# Fitting a nanobody to an LprI-family protein

How does a binder cover a surface where greasy and charged groups sit side by side? Nonpolar side chains favor burial, while carboxylates give up their water only at a cost, unless a polar partner takes its place. That is the problem at this mostly helical site on a lysozyme inhibitor LprI N-terminal domain-containing protein from Acetobacteraceae.

The target sequence: MKPVWVLFLAIYLLASPAGAQTIRTDYPACDLMAQHELVGTVGAEITDPQQAHIAERANILQADIGTARKARRISQRLADRLWRKVEDVRKNANTLKRNQAFLGAAERASYDRQLDSIAGTLCR

The starting binder, a nanobody of 117 residues: DVQLVESGGGVVQPGGSLRLSCVASGYIFRFFLAGWYRQAPGKEREKVAHIYYSGSTNYADSAKGRFTISRDESKNTVYLQMNSLRPEDTAAYYCRALLPGSPDYYWGQGTLVTVSS

Co-folded model of the target and the binder:
């Protein structure tokens, strides 16, 4: 009796290779999984943990934009635009926290998606 | 101004271990992010490991299970413990940190690791 499992398994275990990764290892902001897991520092100025998370991501992403500009990997105009978009996310999160005294998980996820889009433009 | 100084590099045989240290001189004791990078001759610099202020860590695939990044805040020091070293780990290893109040990363001068028979 011949094992049928060997032929079947060999045929269906060929997975397509993942697309070529273009993630730059010098840019922590490009590791979106790690960035989503950041735990921000809560203190006197930022008392909400979700607000602190957004602020920490913004700090890292703005530094990485600056690094990319100094390496001339992006134009000054693009660097300025991306930096301002990050600053707008930070300011919007701060305003929302001030208005409702906290950030919920849904609001954090929305701000994370906005930061992901900005990072995607930097990390291409 | 802050300076990062690496030490602990050297020549080891395959399967050996080294511990790299990165001391931050000056009065700054906190970072948003610190990490180790390496550059082999003729290659681009690549991430080895990151450690965030929270203590969360992130490793390159080539380092997972063999290397451990850690810190001692009282000594302003970040460490890289490298075990089970292989010839392909031969590189200059650089410490990098993002500090509060700075728009830029700080880099160390590098320490050379050579893994050979």

Numbering runs sequentially along each chain, without an antibody scheme. Every structure and outcome here is a computer prediction, not a laboratory measurement.

At the outset, the nanobody's CDR loops lie across the target's Pro28, Leu38, Ile60 and Ala63, with the target's acidic Asp31, Glu56 and Asp64 close by. Each variant makes one or more substitutions in the binder and is compared with the parent sequence, the best design up to that point.

## Y105R

Would Y105R be worth keeping? No, predicted binding declines sharply. The binder's Tyr105, in CDR3, rests against the target's Pro28, Ala63 and Asp64 and hydrogen-bonds to Asp64. Arginine could in principle pair with that carboxylate, yet the model cannot place this variant reliably. A flexible cation seems a poor stand-in for a rigid ring with a hydroxyl.

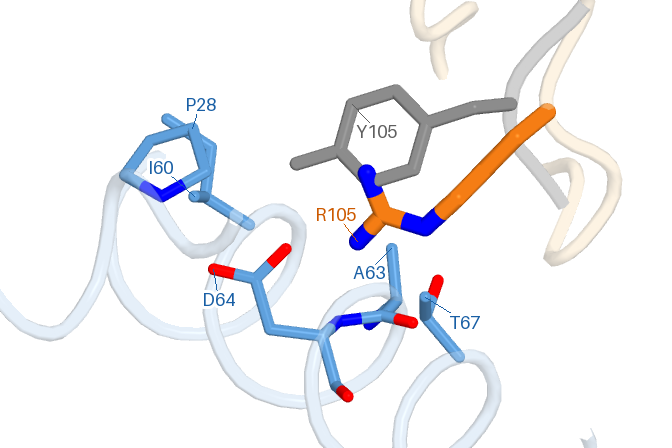
Y105R laid onto the parent's pose near the target's Pro28, Ala63 and Asp64, with the old side chain gray, the new one orange and target residues blue. Only one of the repeated predictions is pictured each time, with dashes for its possible hydrogen bonds; a bond that most other predictions lack is treated as absent in the text.

## F32L, Y52F and D104E

Should we expect F32L, Y52F and D104E together to boost binding? Yes, a boost is predicted, and this variant becomes the parent sequence.

The pose shifts. In CDR1, Phe32 lies against the target's Glu56 and Asn59, whereas Leu32 meets Glu56 and Ile60. In CDR2, Phe52 gives up the tyrosine's hydrogen bond to the target's Gln35, keeps Leu38 and Ile60, and adds Pro28 and Ala34. In CDR3, Glu104 loses the aspartate's salt bridge to the target's Lys70 and only grazes Ala63. Elsewhere, the binder's Lys47 gains a hydrogen bond to the target backbone and Arg96 loses one.

Better nonpolar packing may outweigh the lost polar bonds, but no single substitution can claim the credit.

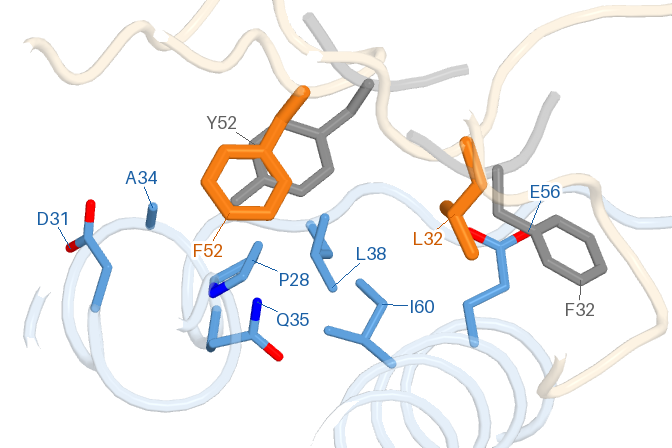
Y52F and F32L with the target's Pro28, Ala34, Gln35, Leu38, Glu56 and Ile60.

## L98F

Would L98F disrupt binding? Yes, the model predicts a severe disruption. Like leucine, phenylalanine at this CDR3 position packs against the target's Ile60 and Ala63, but its neighbors rearrange. The binder's Phe52 leaves Ile60, and Tyr105 loses its hydrogen bond to the target's Asp64. New contacts, including a salt bridge from the binder's Arg96 to Asp64, do not compensate. The ring probably fits this space less well than leucine.

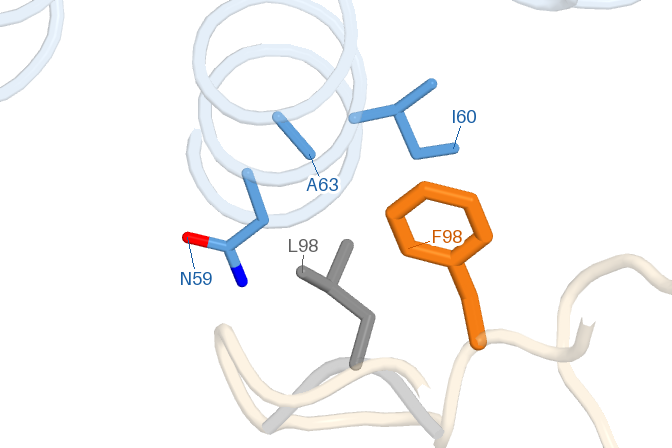
L98F beside the target's Asn59, Ile60 and Ala63.

## F52Y, G101Y and Y105I

What is the verdict on F52Y, G101Y and Y105I? Unfavorable, with much weaker predicted binding and no dependable pose. The variant returns a hydroxyl to position 52, puts a large ring where Gly101 brushes the target's Asn59, and removes the group through which Tyr105 bonds to the target's Asp64. Any of these could contribute.

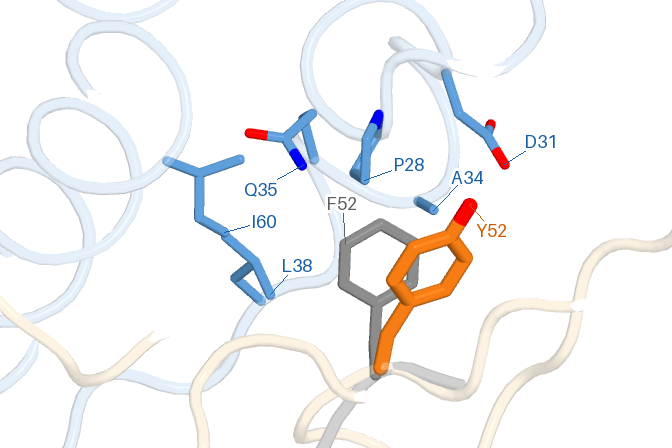
F52Y laid onto the parent's pose among the target's Pro28, Ala34, Gln35, Leu38 and Ile60.

## L32K, L98I and G101S

How would we describe the impact of L32K, L98I and G101S? Strongly negative in the prediction, which settles on no clear binding mode. The parent's Leu32 and Leu98 both touch the target's Ile60. Lysine brings a charge to that nonpolar spot, isoleucine moves a branch nearer the backbone, and serine restricts the loop at position 101. We cannot separate their effects.

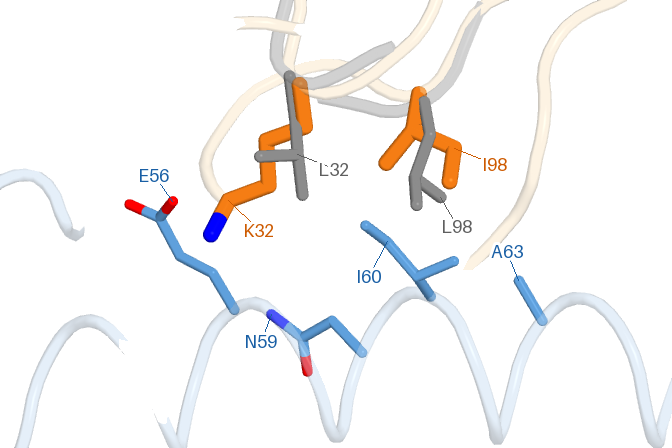
L98I and L32K laid onto the parent's pose near the target's Glu56, Ile60 and Ala63.

## L32R

If L32R were adopted, would it be worth keeping? No, computed binding falls steeply and the pose becomes uncertain. The binder's Leu32 touches the target's Glu56, an inviting partner for arginine, but it also touches Ile60. A long, charged side chain may be hard to accommodate there.

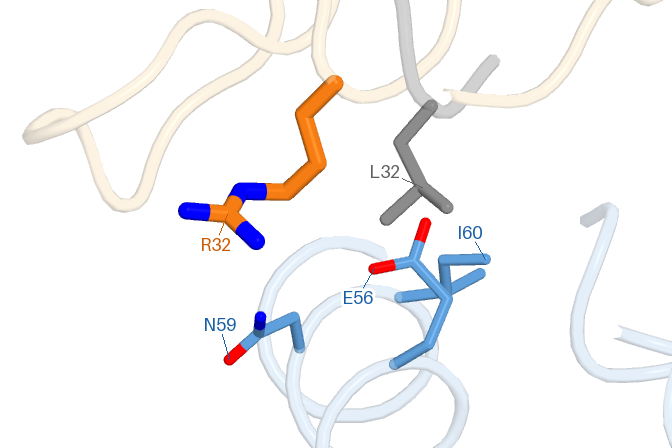
L32R near the target's Glu56, Asn59 and Ile60.

## L32G

Should we expect L32G to boost binding? No, the model expects about the same binding, so leucine stays. Gly32 leaves the target's Ile60 and scarcely reaches Glu56, and the binder's Leu98 loses contact with the target's Ala63. Leucine's packing at position 32 thus appears dispensable, which suggests that arginine's trouble comes from what it adds.

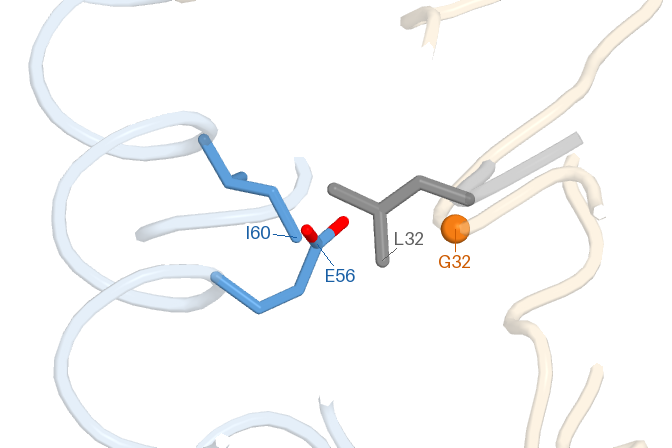
L32G beside the target's Glu56 and Ile60.

## L98T

Would L98T disrupt binding? Yes, badly, according to a prediction that yields no trustworthy complex. Threonine is shorter and more polar than leucine, and probably cannot cover the target's Ile60 and Ala63 as well.

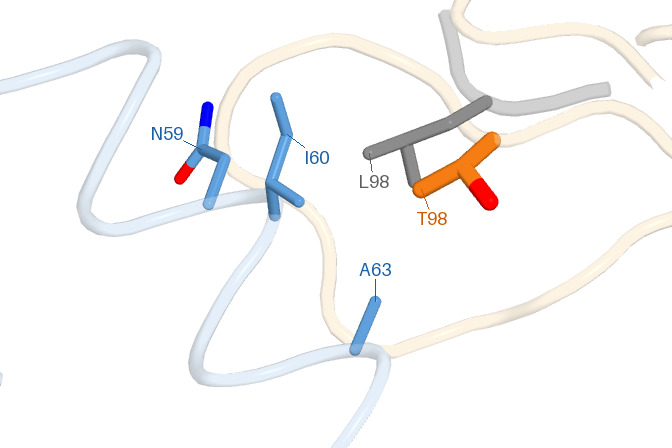
L98T laid onto the parent's pose by the target's Ile60 and Ala63.

## Y105L

What is the verdict on Y105L? Unfavorable: modelled binding is far weaker, with no reliable placement. The parent's Tyr105 packs against the target's Ala63 and Asp64 and hydrogen-bonds to the latter. Leucine is nonpolar but has neither ring nor hydroxyl, so either loss could matter.

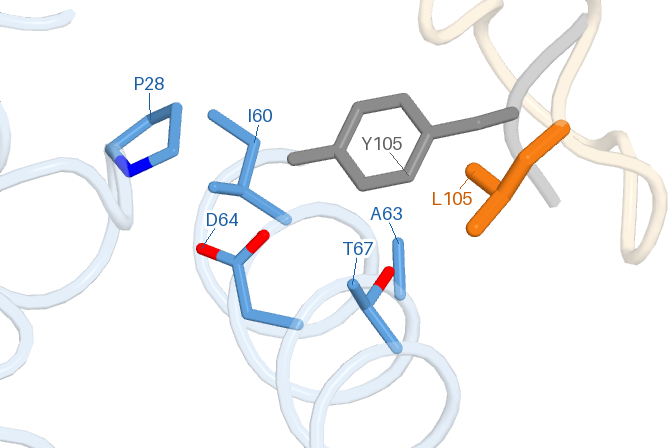
Y105L laid onto the parent's pose near the target's Ala63, Asp64 and Thr67.

## Y105F

How would we describe the impact of Y105F? Very negative, the model predicts, and again the pose is unresolved. Phenylalanine keeps the ring and drops only the hydroxyl. That points to the hydrogen bond with the target's Asp64 as a key interaction, since covering a carboxylate without offering it a partner is costly.

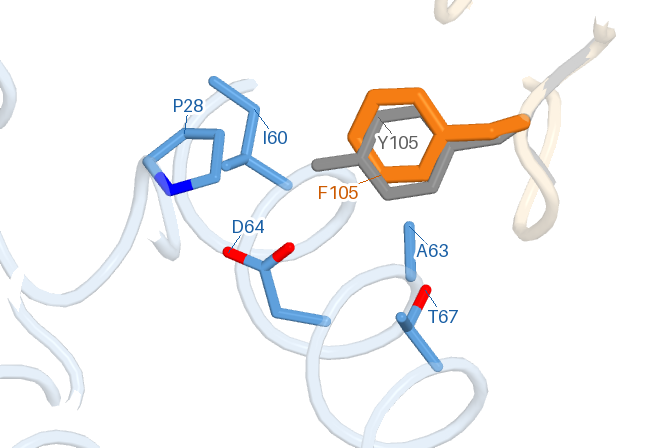
Y105F near the target's Ala63, Asp64 and Thr67.

## L98D

Would L98D be worth keeping? No, predicted binding declines greatly, and no convincing pose emerges. Aspartate would set a negative charge against the target's nonpolar Ile60 and Ala63, not far from its acidic Asp64. Both lost packing and the cost of burying a charge are plausible causes.

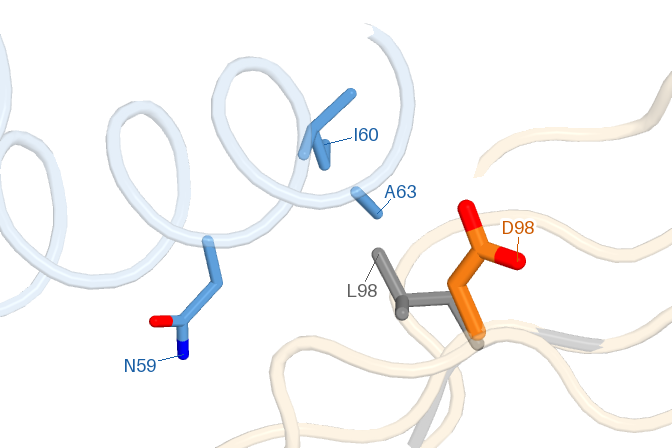
L98D laid onto the parent's pose by the target's Ile60 and Ala63.

## Y105R in the current parent

Should we expect Y105R to boost binding now that the parent sequence has changed? No, a large decline is again predicted, without a settled pose. Arginine can donate hydrogen bonds, but it apparently cannot reproduce the way tyrosine lies on the target's Ala63 while reaching Asp64.

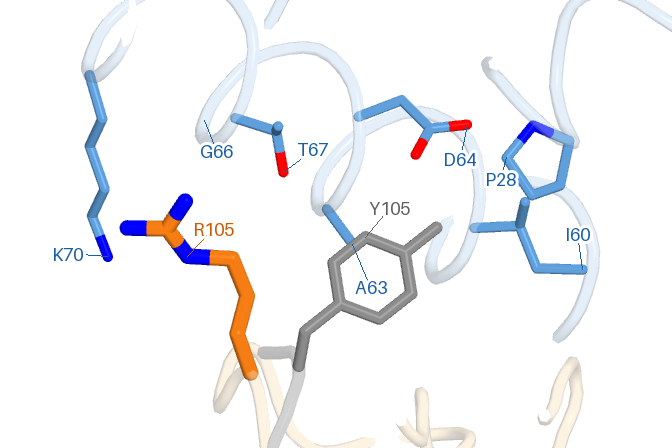
Y105R laid onto the current parent's pose near the target's Ala63, Asp64, Thr67 and Lys70.

## L98Q

Would L98Q disrupt binding? Yes, the computed loss is large and the binder's placement unclear. Glutamine is close to leucine in size and uncharged, but its polar amide would face the target's Ile60 and Ala63. Taken with the phenylalanine, threonine and aspartate variants, this suggests that position 98 needs both nonpolar character and the proper shape.

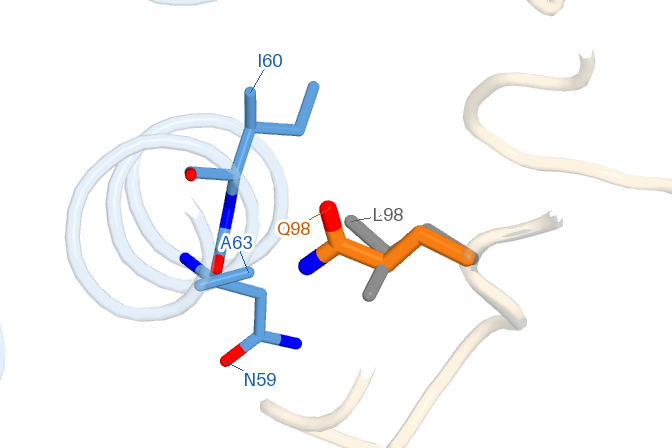
L98Q laid onto the parent's pose by the target's Ile60 and Ala63.

## L33V

What is the verdict on L33V? Favorable: predicted binding improves, and this variant becomes the parent sequence. Both leucine and valine at this CDR1 position pack against the target's Pro28, so that contact alone does not explain the gain. The pose shifts, however. The binder's Glu104 forms a salt bridge with the target's Lys70, and Phe52 reaches the target's Asp31, while Pro103 leaves the target's Asn59. The smaller side chain may let the binder seat itself better.

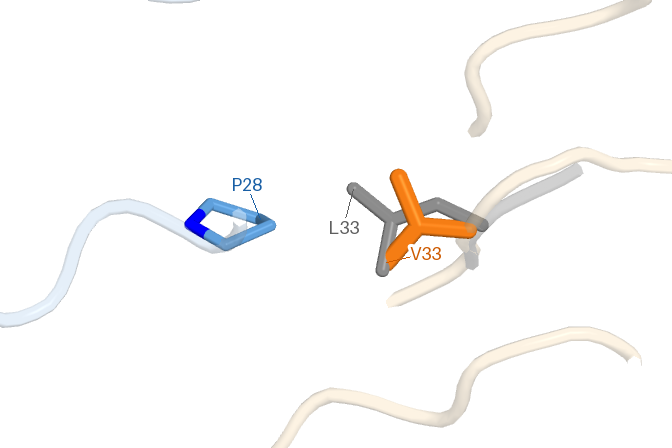
L33V at the target's Pro28, with the old binder laid onto the new pose.

## R30G, L32W and L98I

How would we describe the impact of R30G, L32W and L98I? Heavily negative in the model, which finds no secure pose. Glycine removes the side chain through which the binder's Arg30 hydrogen-bonds to the target's Thr41. Tryptophan adds bulk by the target's Glu56 and Ile60, and isoleucine reshapes the contact with Ile60 and Ala63. L98I appears in both this and an earlier poor variant, but never alone, so it remains only a suspect.

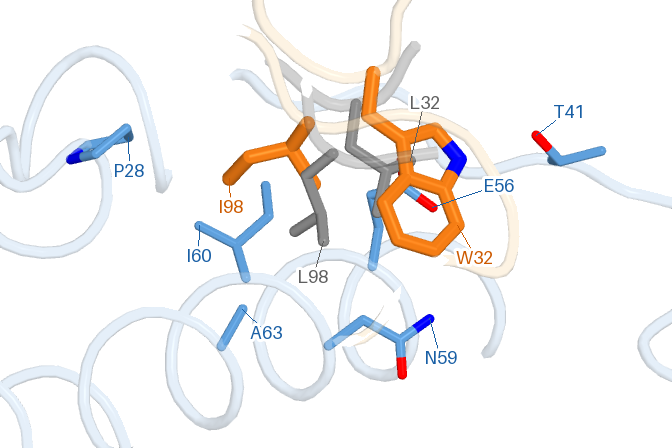
L32W and L98I near the target's Glu56, Ile60 and Ala63.

## F29L, R30K and S56I

If F29L, R30K and S56I were adopted, would they be worth keeping? Not especially; predicted binding barely changes, and the parent sequence stands. The binder's position 29 has no lasting target contact with either residue, and Lys30 preserves arginine's hydrogen bond and packing with the target's Thr41. In CDR2, Ile56 packs against the target's Ala34 and Glu37, which serine only skims, but Phe52 loses touch with the target's Asp31. These differences may be minor or may cancel.

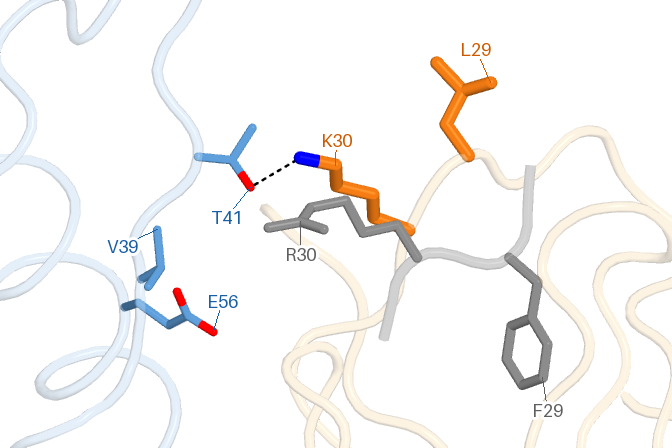
R30K and F29L with the target's Val39, Thr41 and Glu56.

## P100R

Should we expect P100R to boost binding? Yes, the model predicts a boost, and the substitution is kept. The binder's Pro100, in CDR3, makes no consistent target contact, whereas Arg100 forms a salt bridge with the target's Glu56 and a hydrogen bond to Thr41.

The pose shifts too. The binder's Arg30 gives up its bond to Thr41, while Tyr53 packs against the target's Leu38 and hydrogen-bonds to the backbone of Val39 and Gly40. Arginine probably suits this position because it reaches polar partners without displacing an existing packing contact. Removing proline may also free the loop.

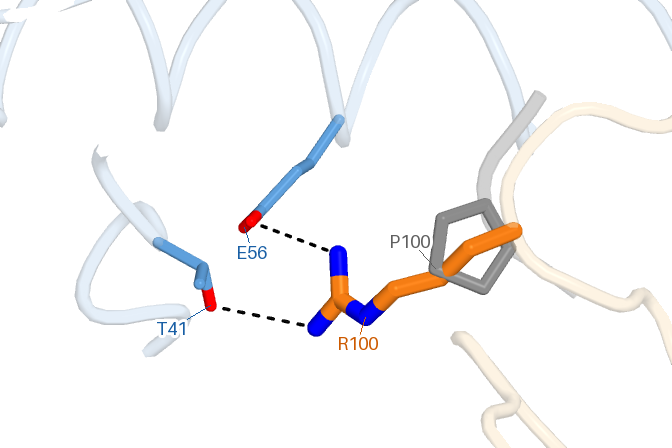
P100R with the target's Thr41 and Glu56.

## What this target wants from a binder

The best design overall carries F32L, L33V, Y52F, P100R and D104E. Its predicted binding is far better than that of the starting nanobody, and its interface is modelled with confidence.

The final sequence: DVQLVESGGGVVQPGGSLRLSCVASGYIFRFLVAGWYRQAPGKEREKVAHIFYSGSTNYADSAKGRFTISRDESKNTVYLQMNSLRPEDTAAYYCRALLRGSPEYYWGQGTLVTVSS

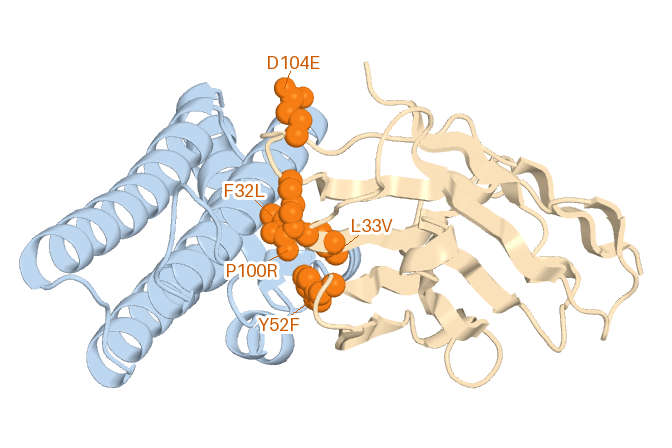
The whole final complex, with the target pale blue, the binder pale orange and side chains that differ from the start as orange spheres.

The predictions favor a closely fitted nonpolar center. The binder's Leu98 covers the target's Ile60 and Ala63, and the small Val33 sits on the target's Pro28. The binder's Phe52 spans Pro28, Ala34, Leu38 and Ile60, although its benefit is never isolated.

Around that center, they favor well-placed polar partners. The binder needs the ring and hydroxyl of Tyr105 at the target's Asp64, and gains from Arg100 reaching the target's Glu56 and Thr41. The binder's Tyr53 bonds to the target's loop backbone, and Glu104 pairs with the target's Lys70, though neither is tested alone.

The predictions argue against polar, charged or aromatic replacements for the binder's Leu98, against removing the hydroxyl of Tyr105, and against arginine at position 32, where leucine or even glycine will do. A nearby acid on the target is not reason enough to add a positive charge: the favored arginine goes where it adds bonds and leaves the existing packing in place.